Designing a nanobody against a DUF4440 protein

The nanobody covers a surface of helix, strands and loops, with both charged and aromatic side chains, on a DUF4440 domain-containing protein from Bacteroidota.

Target: MKRFAILFTVILAFTSTVQAQTTEDSVKITINQLFEGMKNADTVLLKSAFTDDPILQTVATNKKKQVYIKSDKFKDFVKFIGDQKVGEADERVEFETIRIDGPLAMVWAPYQFYYKGKFHHCGVNSFQLVRIDNNWKIQYLIDTRQKDCNK

Starting nanobody: DVQLVESGGGLVQPGGSLRLSCAASGFTFSSYEMGWFRQAPGKEREFIGAIEPSGDSAFYAVSEKGRFTISRDNSKNTLYLQMNSLRPEDTAVYYCAATNSWFGVGDDYDYWGQGTLVTVSS

Co-folded model of the target and the binder:
Amino acid sequence: MKRFAILFTVILAFTSTVQAQTTEDSVKITINQLFEGMKNADTVLLKSAFTDDPILQTVATNKKKQVYIKSDKFKDFVKFIGDQKVGEADERVEFETIRIDGPLAMVWAPYQFYYKGKFHHCGVNSFQLVRIDNNWKIQYLIDTRQKDCNK
Amino acid sequence: DVQLVESGGGLVQPGGSLRLSCAASGFTFSSYEMGWFRQAPGKEREFIGAIEPSGDSAFYAVSEKGRFTISRDNSKNTLYLQMNSLRPEDTAVYYCAATNSWFGVGDDYDYWGQGTLVTVSS
């Protein structure tokens, strides 16, 4: 009877939806480890969110309105965070878009950065993650930065 | 409180050399990118170059790389600018500035010195 086939299809659809949400949640966990590491000045947790040699960049604009790319050393970022007091580096994000293809994920995450309790700047984080040994790791982070945000 | 104090400016003849220093206090110097800027009379402030927190590499404005060298000594909280083959066009007030990679928005630096005057004249 066709009723058993329809019920079976509904069950499969539910399991697929749950699996997709679980996979997205595992990507968010890695990114949240970055921001929790930043906020707590916890360099061990911070480094755990990244591959061994990640790329960190910022899309910046000079006073002549020319766009350029600024690259940052991961070790310098880690040192900066380790020198902060707990609560000083507070980046708050929205997970606007997550796309996953096997061991590759991309995340588009608008953010606001608060420093020592005060708004400092905002922008968008663009993450590329890879799944290595069943763990999501950030391989590439590039951002934009603005002070005159609509918030 | 953050302070950046430039020194080493003065009068120098064309073709001469000068080394500027910038003494920093009130922040963790080794965690900050440091930059040099200058402002000639009647002109806008212009970027000379910057050096990474570690001191491992420096970046220069296109026209200045061959004559100017930026260095830092993190044990002394001091930034340096070595200027060689000086020209009258290098006459300006020279400023040091500090930013962190997570504070920097565009070309804006967070902290600035008061400047030191360099005059290149025969």

Every structure and outcome here is a computed prediction, with nothing measured at the bench. Residues are numbered sequentially along each chain, not by an antibody scheme. Replacements are always in the binder, and each round starts from the running best.

Problem: The starting design has no reliably predicted binding position. What follows from Glu52→Arg in CDR2, with Trp102→Phe and Phe103→Leu in CDR3?

Solution: Binding is far more likely, by the model, and this becomes the running best. Binder Arg52 forms a salt bridge with target Asp72. Binder Phe102 rests against target Asp72, Asp76, Phe77 and Phe80, and Leu103 against target Phe80, Phe113, Tyr115 and His120. Charge pairing and hydrophobic fit probably help, but no single replacement can be credited.

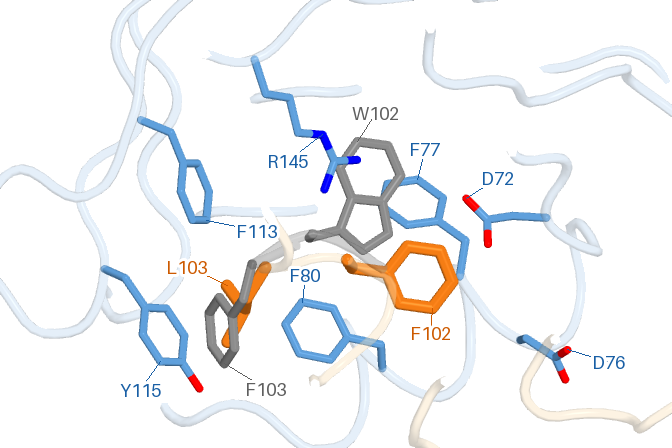
Trp102→Phe and Phe103→Leu, with old side chains gray, new ones orange and target residues, including Phe77, Phe80 and Phe113, blue. Only one of the repeated predictions is pictured each time, with dashes for its possible hydrogen bonds; the discussion ignores those that don't recur across predictions.

Problem: Binder Arg52 pairs with target Asp72, Phe59 lies against target Tyr68 and Lys70, and Gly104's backbone hydrogen-bonds to target Arg145. How do Arg52→Gln, Phe59→Ile and Gly104→Trp fare?

Solution: A weaker binder is expected. The tryptophan reaches target Ala60 and Lys70, but the glutamine and isoleucine make no lasting contact, which probably outweighs that gain.

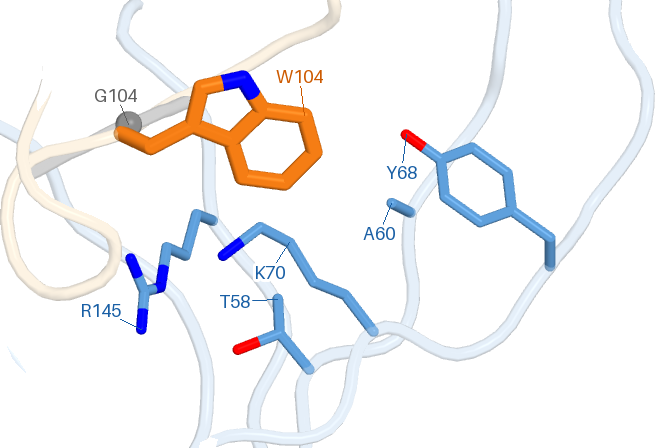
Gly104→Trp beside target Ala60, Lys70 and Arg145.

Problem: Binder Phe102 meets the target helix, Gly106's backbone hydrogen-bonds to target Lys70, and Asp107 touches target Asn62. What comes of Phe102→Asn, Gly106→Tyr and Asp107→Tyr?

Solution: The model finds binding far less likely and cannot place the nanobody reliably. Losing the phenyl ring or crowding CDR3 with tyrosines could be responsible.

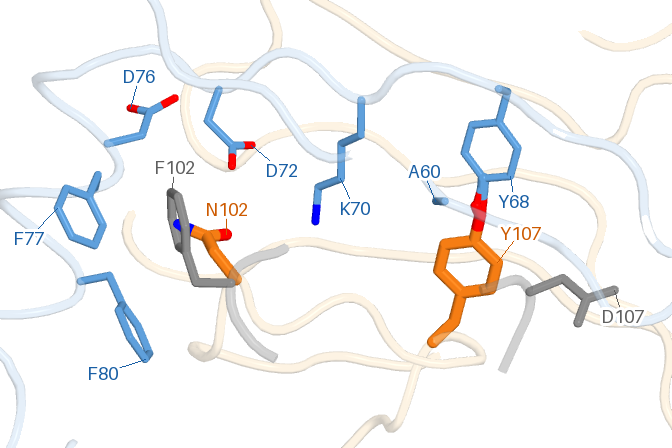
Phe102→Asn and Asp107→Tyr with target Tyr68, Lys70, Phe77 and Phe80.

Problem: Binder Gly55 in CDR2 has no consistent target contact. What does Gly55→Ala do?

Solution: It is expected to enhance affinity greatly and is carried forward. The alanine also lacks a partner, but binder Ser54 now touches target Lys73 and hydrogen-bonds to target Asp76, while binder Asp108 pairs with target Lys147. Being less flexible than glycine, alanine may steady the loop.

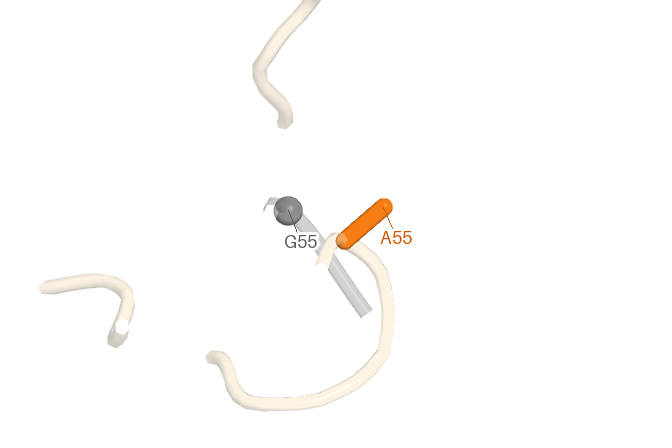
Gly55→Ala, with no target residue near enough to draw.

Problem: Binder Glu33 in CDR1 forms a salt bridge with target Lys70. What is the effect of Glu33→Lys?

Solution: Binding becomes much less likely, by the model, and no dependable complex emerges. The reversal probably turns attraction to target Lys70 into repulsion.

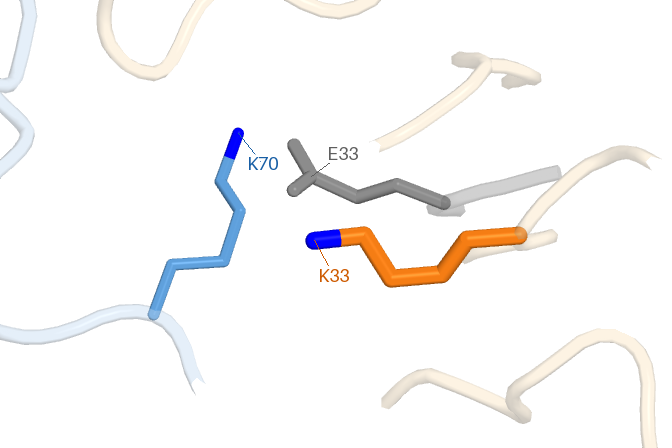
Glu33→Lys with target Lys70.

Problem: Binder Ser31 has no regular partner, Pro53 rests on target Asp76, and Gly104's backbone bonds to target Arg145. How do Ser31→Leu, Pro53→Arg and Gly104→Ala turn out?

Solution: This is expected to be a much weaker binder. The leucine reaches target Lys79 and the arginine pairs with target Asp76, but binder Ser54 loses its hydrogen bond, and binder Asp107 and Asp108 lose their bridges to target Lys63. Altered loop shapes may be the cause.

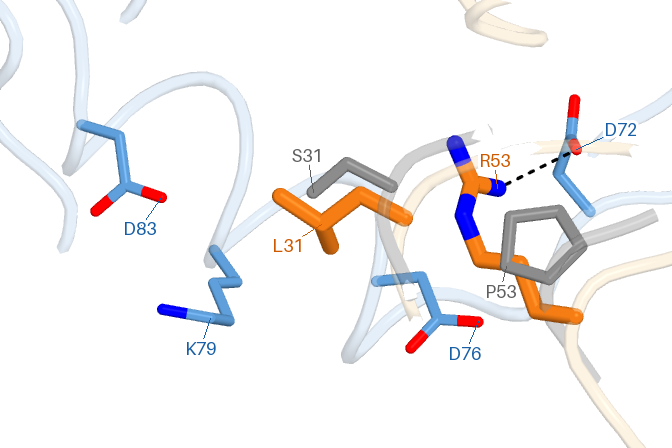
Pro53→Arg and Ser31→Leu near target Asp76 and Lys79.

Problem: With binder Pro53 still against target Asp76 in the running best, what does Pro53→Arg do alone?

Solution: It is expected to reduce affinity sharply. Although the arginine bridges to target Asp76, the nanobody shifts, breaking binder Glu33's bridge to target Lys70 and binder Phe47's contact with target Tyr68. Proline probably supports a loop shape worth more than the added charge pair.

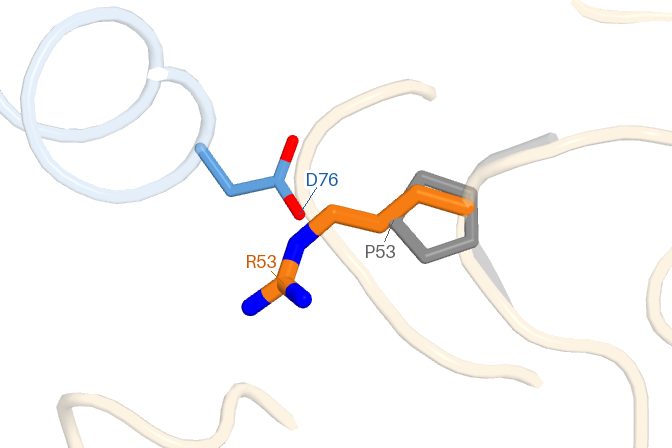
Pro53→Arg beside target Asp76, with the old binder laid onto the new pose.

Problem: Binder Ser31 and Thr99 lack stable contacts, and Ser101 only grazes target Arg145. What happens with Ser31→Leu, Thr99→Val and Ser101→Gly?

Solution: A stronger binder is expected, and all three replacements join the running best. The leucine lies along target Asp76, Lys79 and Phe80, while the valine and glycine have no regular partners. Covering more helix plausibly offsets the loss of binder Ser54's hydrogen bond, though leucine's contribution is not isolated.

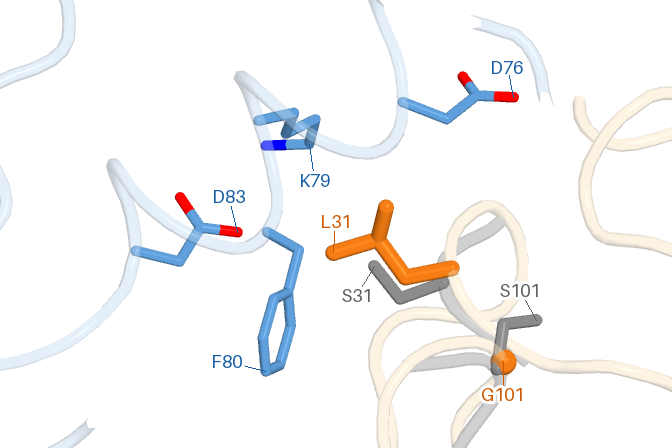
Ser31→Leu and Ser101→Gly with target Asp76, Lys79, Phe80 and Asp83.

Problem: Binder Arg52 pairs with target Asp72, while binder Asn100 and Phe102 both touch target Phe80. What results from Arg52→Met, Asn100→Thr and Phe102→Leu?

Solution: Together they are expected to reduce affinity greatly. The threonine keeps its contact, but methionine cannot form the salt bridge, and leucine misses target Asp72 and Asp76, which the ring reaches. Both losses probably matter.

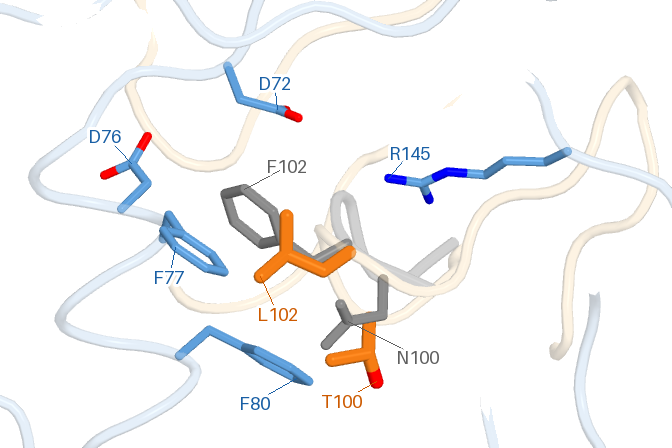
Phe102→Leu and Asn100→Thr near target Asp76, Phe77 and Phe80.

Problem: Binder Glu33 and Phe59 both engage target Lys70, and binder Asn100 meets target Phe80. How does the design respond to Glu33→Trp, Phe59→Glu and Asn100→Val?

Solution: It is expected to be a far weaker binder. The tryptophan hydrogen-bonds to target Asp72 and the valine retains target Phe80. However, the bridge to target Lys70 and the aromatic packing on target Tyr68 disappear, likely loosening the hold on that strand.

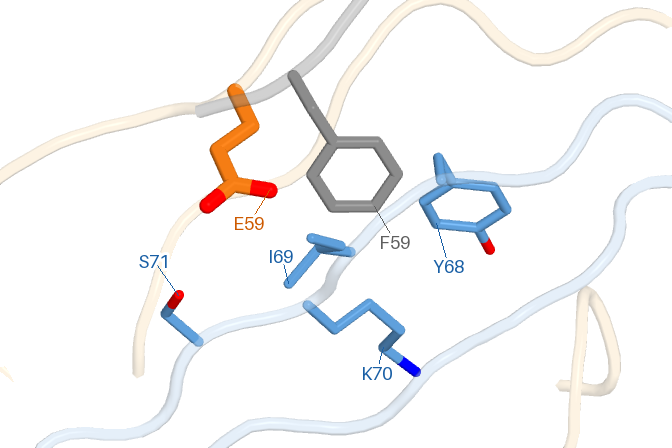
Phe59→Glu beside target Tyr68, Ile69, Lys70 and Ser71.

Problem: Binder Leu31 and Asn100 touch the target helix, and binder Phe59 covers target Tyr68 and Lys70. What about Leu31→Thr, Phe59→Tyr and Asn100→Leu?

Solution: This variant is less likely to bind, by the model. Binder Tyr59 and Leu100 preserve the packing, and the tyrosine adds a hydrogen bond to target Lys70. Binder Thr31 merely brushes target Asp83, so lost helix coverage is the likeliest cost.

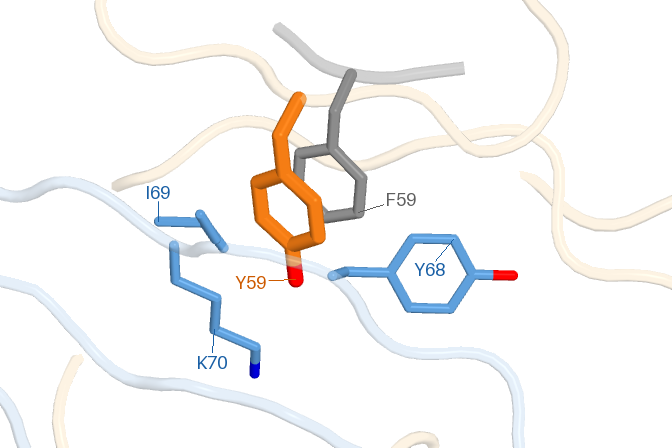
Phe59→Tyr against target Tyr68, Ile69 and Lys70.

Problem: Binder Arg52 bridges to target Asp72, Ser57 skims target Ser71, and Gly104 bonds to target Arg145. What do Arg52→Leu, Ser57→Asp and Gly104→Ala bring?

Solution: A large reduction in affinity is expected. The leucine touches target Lys70 and Ser71, and the other two positions keep their contacts. Lost salt bridges probably contribute, both at binder position 52 and between binder Asp56 and target Lys73.

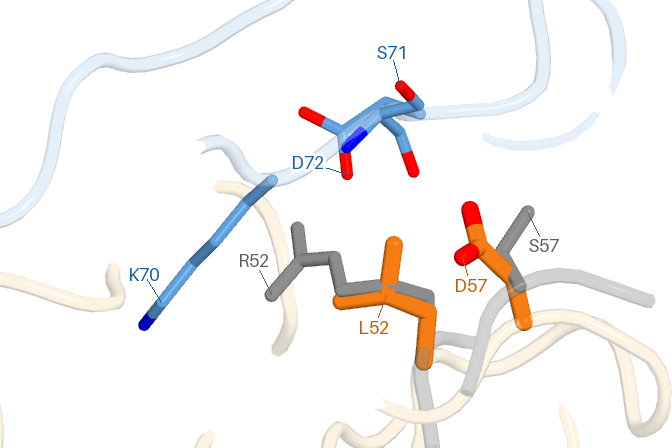
Arg52→Leu and Ser57→Asp with target Lys70, Ser71 and Asp72.

Problem: Binder Arg52, Asn100 and Gly104 contact target Asp72, Phe80 and Arg145, respectively. How do Arg52→Met, Asn100→Ser and Gly104→Ala compare?

Solution: By the model, binding is far less likely. Methionine lies against target Lys70 without the bridge to target Asp72, and serine scarcely reaches target Phe80. These losses may explain the result, although alanine could also strain the loop while keeping its backbone bond.

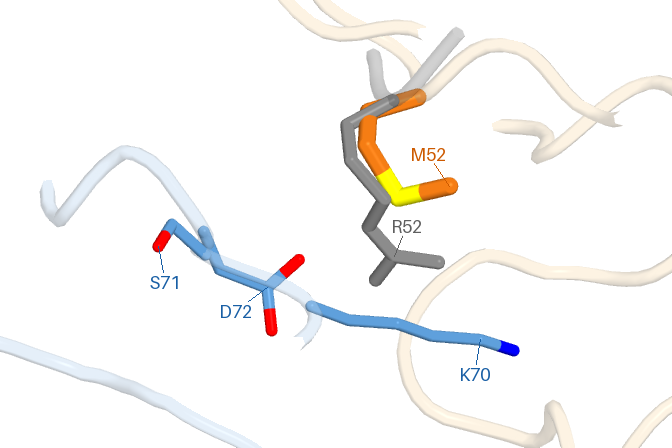
Arg52→Met near target Lys70, Ser71 and Asp72.

Problem: Binder Glu33, Phe59 and Gly106 all meet target Lys70, through charge, packing and backbone respectively. What follows from Glu33→Arg, Phe59→Leu and Gly106→Lys?

Solution: The design is much less likely to bind, by the model, which finds no trustworthy placement. New positive charges around target Lys70 probably repel it, consistent with Glu33→Lys.

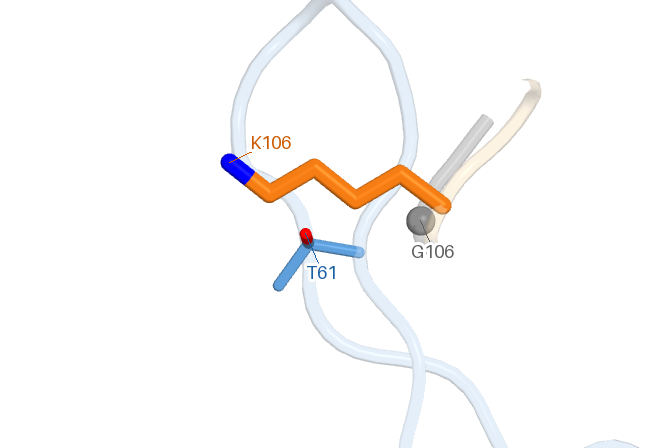
Gly106→Lys with target Thr61.

Problem: Binder Phe102 spans target Asp72, Asp76, Phe77 and Phe80. What does Phe102→Val change?

Solution: The result is expected to be a weaker binder. Valine keeps both target phenylalanines and the backbone bond to target Arg145 but misses the aspartates, suggesting that this position needs reach as well as hydrophobicity.

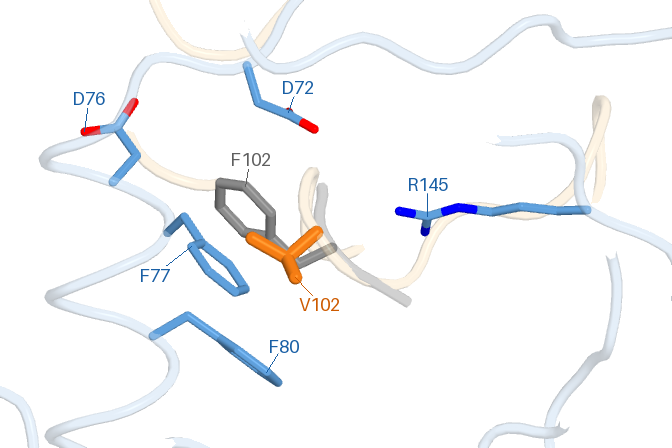
Phe102→Val among target Asp72, Asp76, Phe77 and Phe80.

Problem: Binder Arg52 and Phe102 both contact target Asp72, while binder Asp110 has no lasting partner. How do Arg52→Met, Phe102→Ala and Asp110→Glu fare?

Solution: They are expected to reduce affinity severely. Methionine touches target Lys70, alanine's packing shrinks to target Phe80, and glutamate finds no partner. Removing both the salt bridge and the ring is the probable cause.

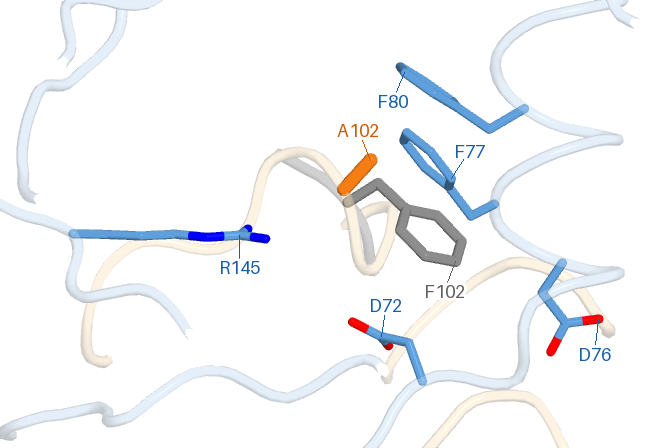
Phe102→Ala with target Asp72, Asp76, Phe77 and Phe80.

The overall best comes from the eighth round and is far more likely to bind than the start, by the model. It carries Ser31→Leu, Glu52→Arg, Gly55→Ala, Thr99→Val, Ser101→Gly, Trp102→Phe and Phe103→Leu.

Final nanobody: DVQLVESGGGLVQPGGSLRLSCAASGFTFSLYEMGWFRQAPGKEREFIGAIRPSADSAFYAVSEKGRFTISRDNSKNTLYLQMNSLRPEDTAVYYCAAVNGFLGVGDDYDYWGQGTLVTVSS

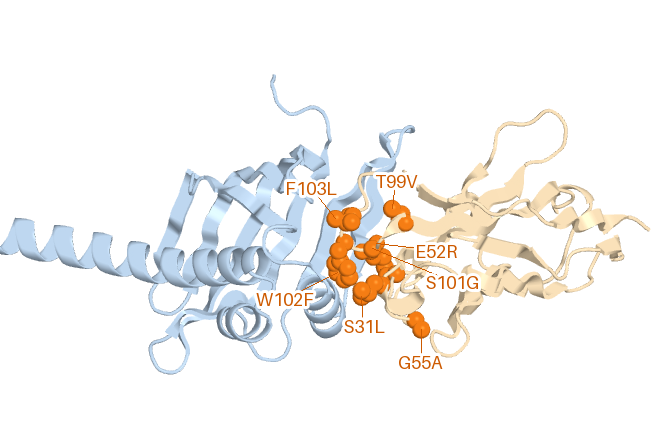
The final complex, with the target pale blue, the binder pale orange and side chains that differ from the start as orange spheres.

The predictions favor hydrophobic cover around target Phe80, with a phenyl ring at binder position 102 and leucines at 31 and 103. They also favor matched charges: binder Glu33 for target Lys70, binder Arg52 for target Asp72, and binder Asp56, Asp107 and Asp108 for the target's loop lysines. Aromatic rings at binder positions 47 and 59 cover target Tyr68, while the CDR3 backbone hydrogen-bonds to target Lys70 and Arg145. In CDR2, Pro53 and Ala55 are preferred, probably for loop shape.

Single replacements argue against positive charge at binder positions 33 and 53 and a smaller side chain at 102. Replacing binder Arg52 or Gly104 also looks unfavorable, though that evidence comes only from combinations. In these predictions, a new contact seldom pays when established ones are lost with it.